The binder covered a largely hydrophobic groove, floored by strands and flanked by helices and loops, on a Porphyromonas protein of the polyketide cyclase / dehydrase and lipid transport family.

Target sequence: MKVSSTPREIKAPIALVFAKVSNFENLRPLAEKGAVGGVSIVVQNRDTCFLETSIVGNIELTIVQREEPTLVSVSPKGAPVNGSLSLILTPLSEETTSLTLTLEADVPIFAKAMVAKPMSEGVEKVAELLSSISFN

Starting binder: DEELLDILDDFWEDYIEFVFESGRKKDDDDGDDDDDDDDDDEERLRTRIINYLGPFYAIFRAIVALAI

Here is the predicted structure of the unmutated complex.
Amino acid sequence: MKVSSTPREIKAPIALVFAKVSNFENLRPLAEKGAVGGVSIVVQNRDTCFLETSIVGNIELTIVQREEPTLVSVSPKGAPVNGSLSLILTPLSEETTSLTLTLEADVPIFAKAMVAKPMSEGVEKVAELLSSISFN
Amino acid sequence: DEELLDILDDFWEDYIEFVFESGRKKDDDDGDDDDDDDDDDEERLRTRIINYLGPFYAIFRAIVALAI
């Protein structure tokens, strides 16, 4: 299963966007606030963090690929599904960046019908939210 | 800033509930106290859905949190 967002514009230089989203150490200020919306974050290092959630439990996340400044890929560890989310960045101008999110997941055929739509809508929603954030 | 995390959480919570309700609607059965076998199958379906959606919800949450 592979789903992608539409391209979204971020009003920030690509180097700044990449620096923000490629390093889990950037989560530490939020992690120090404790649980936010029932989710708490533990940062292990720049590559790995843990989310403790009430809905789905404890999930380990790892950045598995960085190609500066155009690609960051994140995968869950120990999950029953193999997959990743890739943030694909392209410079539109010196101060604007195009973002596309691509989700890949190896789901069984019986689960695909129930999972494909929320995954596709979720990817698009996240891209929309990211386009609304001030990275500066 | 944290409002964006709330928006994402509301989106996922509503969709998880929708999928959960869809999994229950395959039986047109009004006798709730007689459905012991359906309860076991329903629990397995919920577990499978959570196991597949949960890790990606966590990724989405982390990515939005990185950008804030």
């Amino acid at each position: 299963m592979k789903v992608s967002s539409t391209p979204r514009e971020i009003k920030a230089p690509i180097a700044l966007v990449f620096a923000k989203v490629s390093n889990f150490e950037n989560l530490r200020p939020l992690a120090e606030k404790g649980a936010v919306g029932g989710v708490s974050i533990v940062v292990q290092n720049r590559d790995t963090c843990f989310l403790e959630t009430s809905i789905v439990g404890n999930i380990e996340l790892t950045i598995v690929q960085r190609e500066e400044p155009t690609l960051v890929s994140v995968s869950p560890k120990g999950a029953p599904v193999n997959g990743s989310l890739s943030l694909i960045l392209t410079p539109l101008s010196e101060e604007t960046t195009s973002l596309t999110l691509t989700l890949e997941a190896d789901v069984p055929i019986f689960a695909k019908a129930m999972v494909a739509k929320p995954m596709s809508e979720g990817v698009e929603k996240v891209a929309e939210l990211l386009s609304s954030i001030s990275f500066n | 800033d944290e409002e964006l995390l709330d928006i994402l959480d509301d989106f996922w919570e509503d969709y998880i509930e929708f999928v959960f309700e869809s999994g229950r609607k395959k039986d047109d059965d009004d006798g709730d106290d007689d459905d012991d076998d359906d309860d076991d199958d329903e629990e397995r379906l919920r577990t499978r859905i959570i196991n597949y959606l949960g890790p990606f919800y966590a990724i989405f949450r982390a990515i939005v949190a990185l950008a804030i």

This 68-residue minibinder laid its second helix in the groove and its first along the rim. All structures and binding changes came from computer prediction, with nothing measured at the bench. Each round altered the template, the best design up to that point.

In the first round, W12V+V64L left predicted binding unchanged. Binder Trp12 had only grazed target Pro118 and Met119, and valine lost that touch. Leu64 settled more firmly against target Val126, Leu129 and Leu130, to no net benefit.

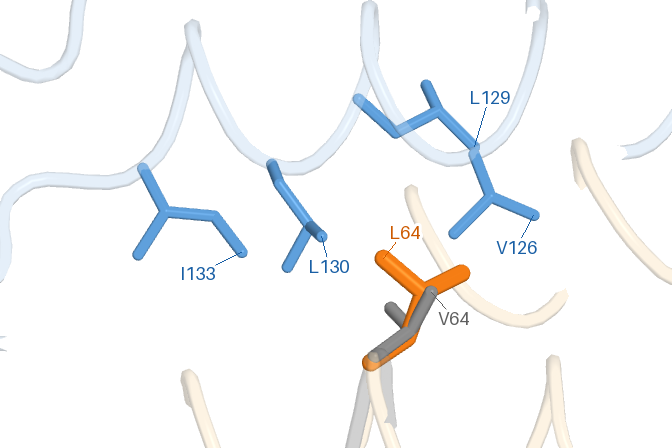
V64L beside target Val126, Leu129, Leu130 and Ile133, with the old side chain gray, the new one orange and target residues blue. In every panel, a dashed line is a polar contact in that particular model; the description keeps to bonds found in a majority of the models.

W12T+A67N was predicted to be damaging, and the binder could not be placed reliably. Its Ala67 had rested on target Ile133 and Phe135, where a polar amide would probably sit badly, although Thr12 may have shared the blame.

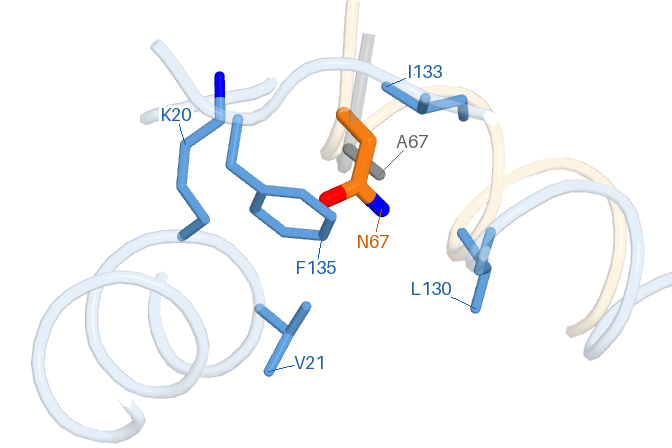
A67N near target Val21, Ile133 and Phe135.

F60V+L66M was predicted to be tolerated. Binder Phe60 had spanned target Leu85, Gly122, Val123 and Val126, of which valine reached only Val126. Met66 kept leucine's hold on target Val21, Phe24 and Leu27 and extended to Asn23 and Asn26, perhaps compensating.

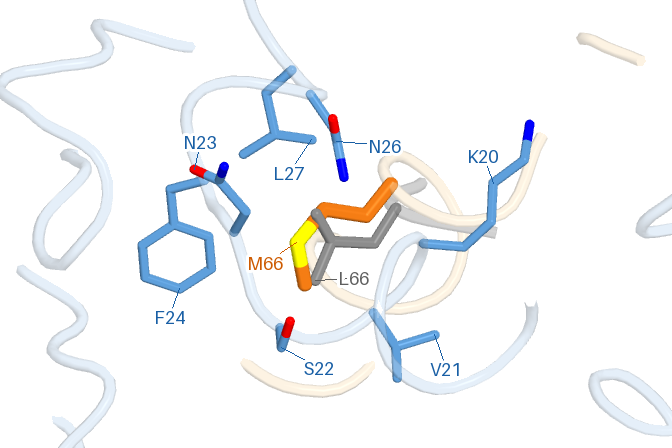
L66M among target Val21, Asn23, Phe24, Asn26 and Leu27.

With L5A+L45K, predicted binding was reduced. Binder Leu5 had brushed target Leu30 and Val36, and Leu45 had leaned on target Met114. Neither replacement held a contact, so lost hydrophobic cover was a plausible cause.

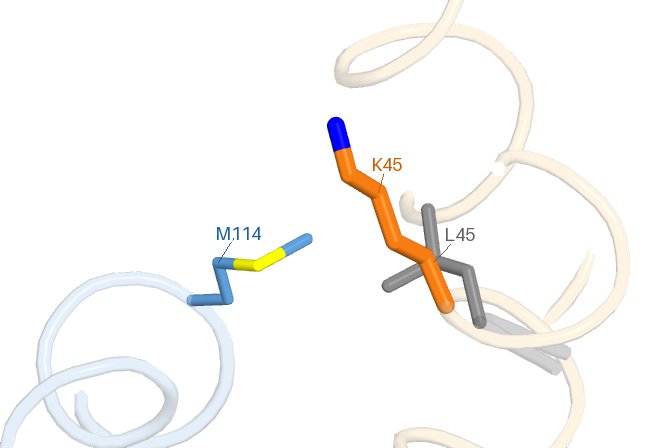
L45K beside target Met114.

R48E+F56A made no real difference to predicted binding. Binder residue 48 stayed on target Phe110 despite its reversed charge. Phe56 had filled a space lined by target Val81, Gly83, Leu103, Ala105 and Met119, which alanine scarcely reached. The contacts did not explain why this cost so little.

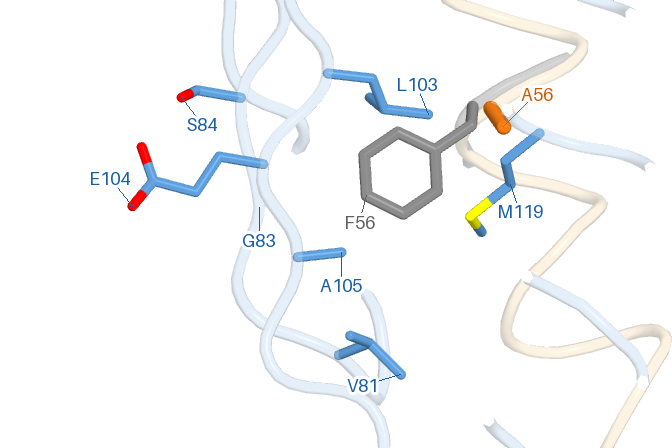
F56A facing target Val81, Leu103, Ala105 and Met119.

A58S+L66A was likewise predicted to be tolerated. Binder Ser58 sat against target Ile59 and Leu61 as alanine had, while Ala66 retained only target Leu27. A large side chain at 66 thus seemed dispensable.

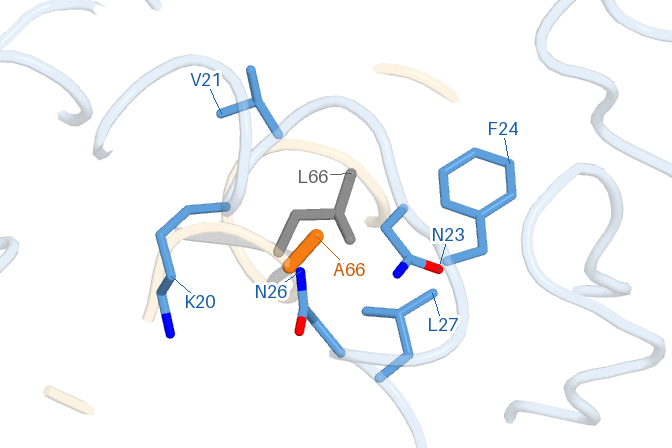
L66A near target Val21, Phe24 and Leu27.

L66T+I68R made the design less likely to bind, by the model, and left its position uncertain. Binder Ile68 had touched target Ile133 and hydrogen-bonded through its backbone to target Lys20. Arginine may have been repelled by that lysine, or threonine, polar and a poor helix former, may have failed where methionine and alanine had served.

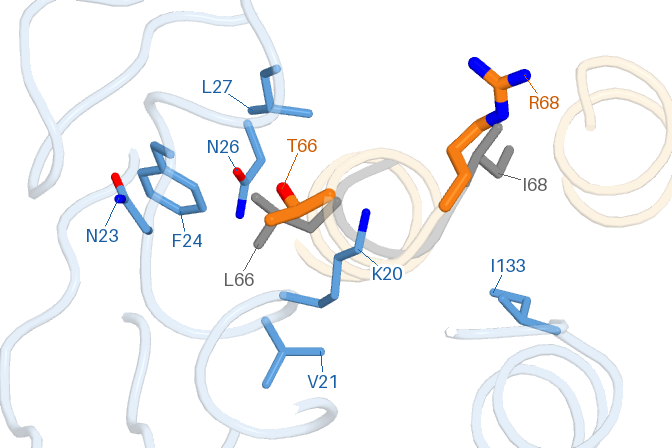
L66T+I68R near target Lys20, Val21, Phe24, Leu27 and Ile133.

Predicted binding held steady with L4V+F11M. Binder residue 4 shifted from target Ile133 to Leu129. Met11 preserved phenylalanine's contacts with target Gly122 and Lys125, and binder Tyr15 took over the contact with target Glu121.

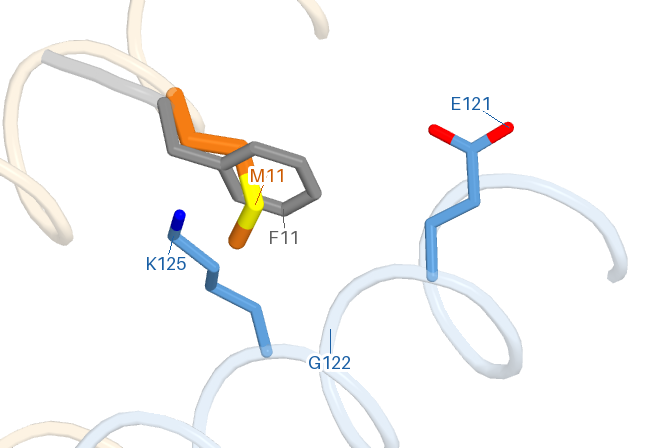
F11M against target Glu121, Gly122 and Lys125.

A62R+I68A was predicted to be severely damaging, with no dependable placement. Binder Ala62 had pointed into the groove at target Leu51, and burying a long, charged arginine there was the likeliest trouble. Trimming binder Ile68 may have added to it.

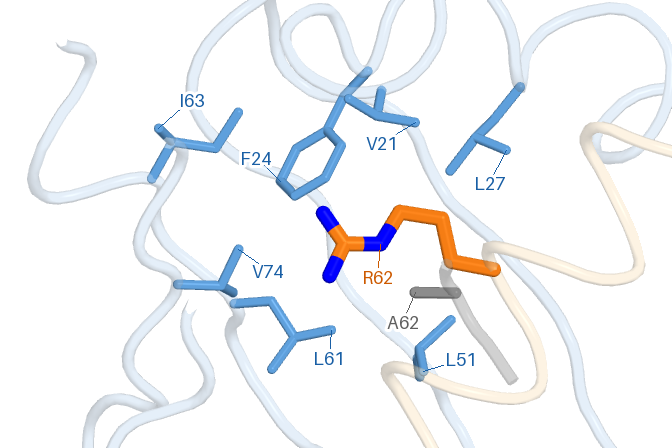
A62R among target Phe24, Leu27, Leu51, Leu61 and Val74.

P55V+A62I was predicted to be advantageous and became the template. Binder Pro55 had touched target Pro76 and Ala79, whereas valine met Pro76, Pro80 and Val81. Ile62 reached beyond target Leu51 to Leu27, Ile41, Cys49 and Leu61. Better filling of these nonpolar hollows could have explained the gain, though neither replacement was tested alone.

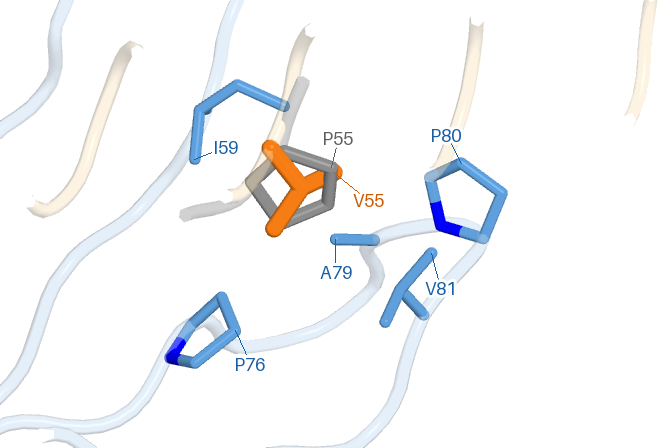
P55V beside target Pro76, Ala79, Pro80 and Val81.

F18M+I50M improved predicted binding, and both replacements were carried forward. Binder Phe18 had barely reached target Met114, and Met18 found no lasting partner. Flexible Met50 settled onto target Ile55, which isoleucine had only skimmed, a modest change that may not have been the whole explanation.

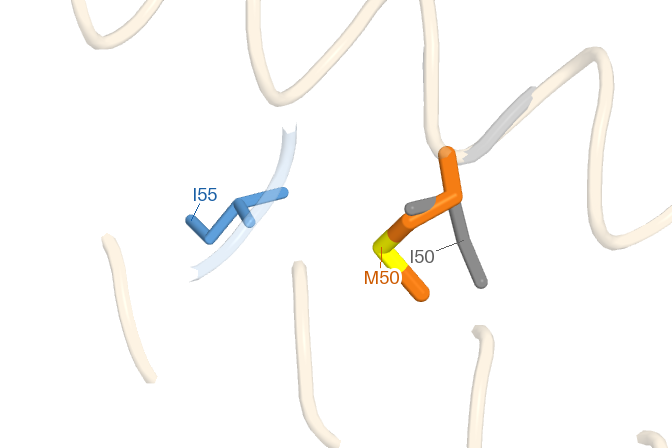
I50M next to target Ile55.

Y15I+F60A was expected to give a weaker binder. Binder Ile15 kept target Pro118 but lost the packing and hydrogen bond that tyrosine now made with target Glu121. Ala60 all but abandoned target Leu103, Gly122, Val123 and Val126. Valine had been accepted at 60, so alanine may simply have been too small.

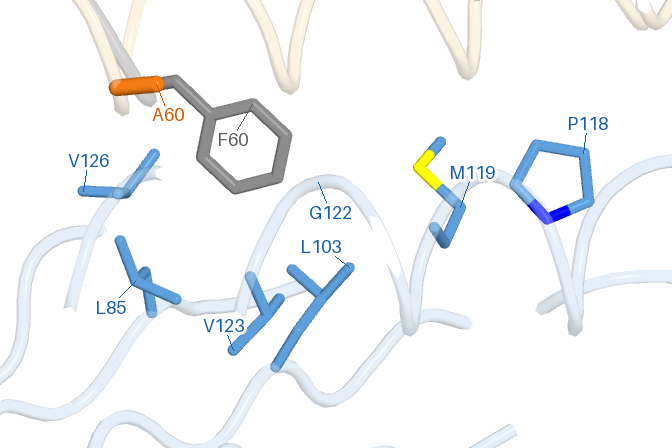
F60A facing target Leu103, Gly122, Val123 and Val126.

F11W+I59L also lowered predicted binding. Binder Trp11 had the same neighbours as phenylalanine, and Leu59 added target Leu61 and Val74 to Pro76 and Leu85. These contacts offered no explanation, though elsewhere binder Tyr52 lost a hydrogen bond to the backbone of target Asp106.

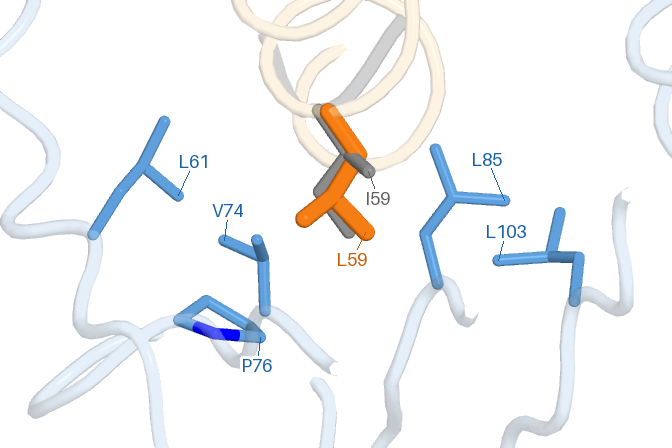
I59L among target Leu61, Val74, Pro76 and Leu85.

R48V+I62S left the design about as likely to bind, by the model. Binder Val48 still met target Phe110, while Ser62 fell back to target Leu51 alone. That cautioned against crediting the earlier gain to Ile62, since this pocket apparently accepted small residues too.

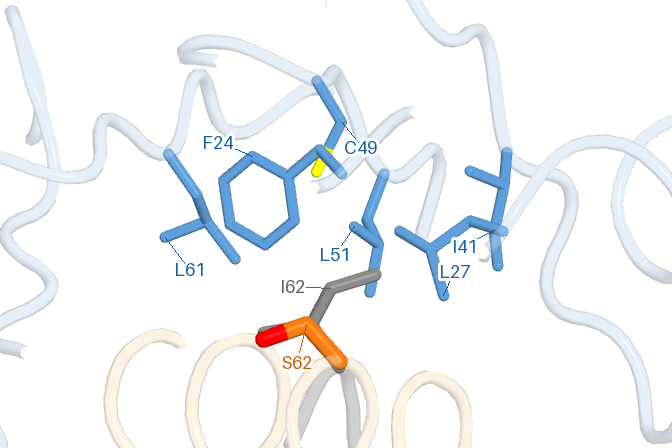
I62S near target Leu27, Ile41, Cys49, Leu51 and Leu61.

For F11L+I68M, predicted binding was reduced. Binder Leu11 touched only target Lys125, giving up Glu121 and Gly122, and Met68 lost the backbone hydrogen bond to target Lys20. Either loss could have mattered.

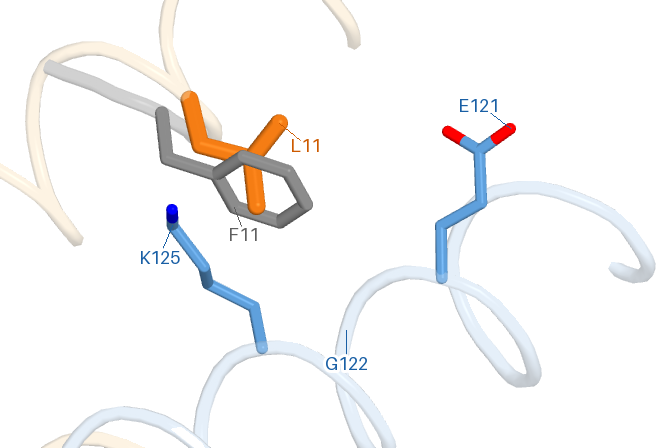
F11L beside target Glu121, Gly122 and Lys125.

L4S+R48S was predicted to be damaging. Binder Ser4 barely maintained leucine's contact with target Ile133, and Ser48 let go of target Phe110. Serine probably offered too little nonpolar surface at one or both sites.

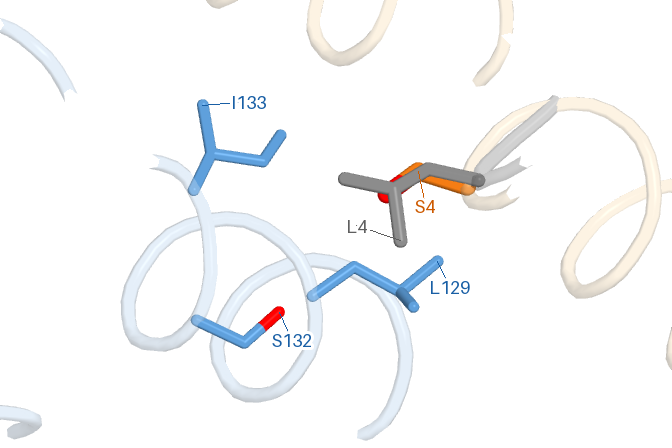
L4S near target Leu129, Ser132 and Ile133.

L4A+Y15I was expected to make a stronger binder and became the template. Binder Ala4 still touched target Ile133, and Ile15 lay on target Pro118 and Glu121 without tyrosine's hydrogen bond. Binder Met18 and Val19 gained contacts with target Lys117, Pro118 and Met114, suggesting that smaller side chains let the first helix settle closer. This also pointed to F60A as the likelier liability in the earlier pairing with Y15I.

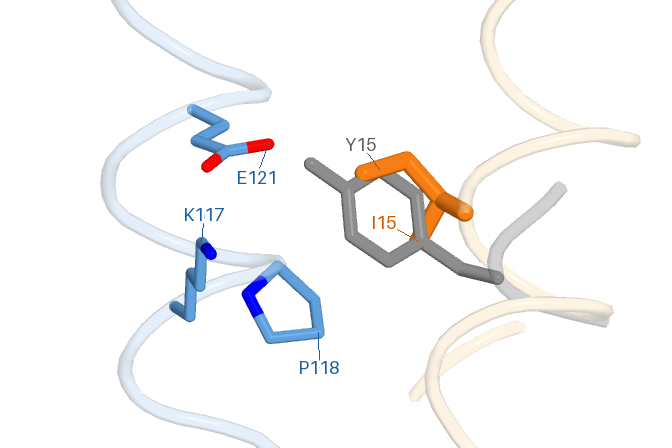
Y15I against target Lys117, Pro118 and Glu121.

R48L+I63V brought no appreciable change in predicted binding. Binder Leu48 stayed on target Phe110, and the shorter Val63 kept target Leu85 and Leu87 while losing Val126.

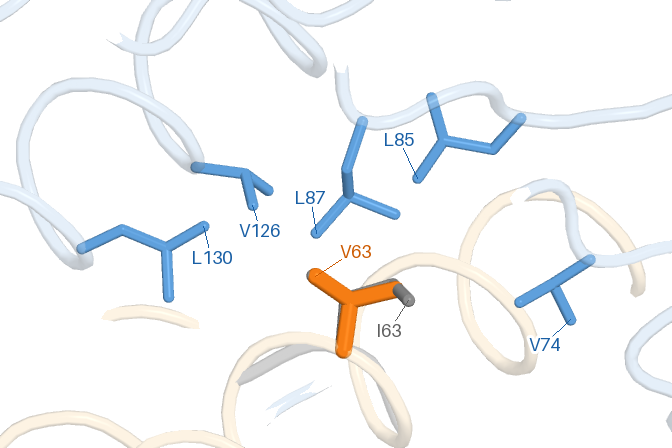
I63V among target Leu85, Leu87 and Val126.

I49M+A65M was less likely to bind, by the model. Binder Met49 held target Ala111 and Met114 but released Val115. Met65 pressed on target Leu30 and Ile41, which alanine had only grazed, while binder Leu5 lost Leu30. Crowding at 65 or a poorer fit at 49 could have been responsible.

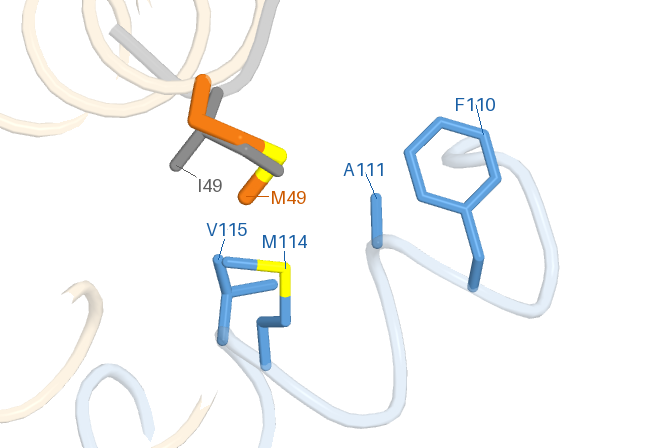
I49M beside target Phe110, Ala111, Met114 and Val115.

The best design overall carried L4A+Y15I+F18M+I50M+P55V+A62I. It had a confidently modelled interface and was expected to be a much stronger binder than the start.

Final binder: DEEALDILDDFWEDIIEMVFESGRKKDDDDGDDDDDDDDDDEERLRTRIMNYLGVFYAIFRIIVALAI

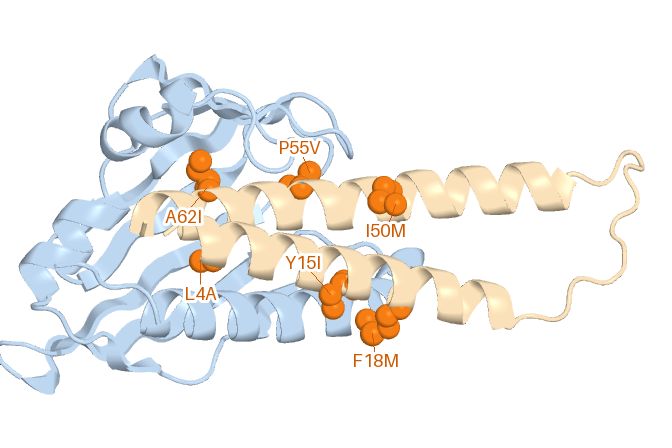
The final complex, with the target pale blue, the binder pale orange and side chains that differ from the start as orange spheres.

The predictions favored a mostly nonpolar second helix, with binder positions 49, 52, 55, 56, 59, 60, 62, 63, 66 and 67 carrying the interface. The best combination put Ile49 on the target helix around Met114, Met50 on target Ile55, Val55 by target Pro80 and Ile62 in the pocket at target Leu51. Position 60 seemed to need at least a valine, whereas 56, 62 and 66 could shrink. On the first helix, the model preferred Ala4, Ile15 and Met18, with phenylalanine or methionine at 11 over target Gly122. Position 48 accepted varied side chains that reached target Phe110.

Since all replacements came in pairs, the warnings were provisional. The predictions argued most strongly against arginine at 62, and also against lysine at 45, threonine at 66, asparagine at 67 and serines at 4 and 48. They favored keeping Ile68, as every pair that replaced it fared worse.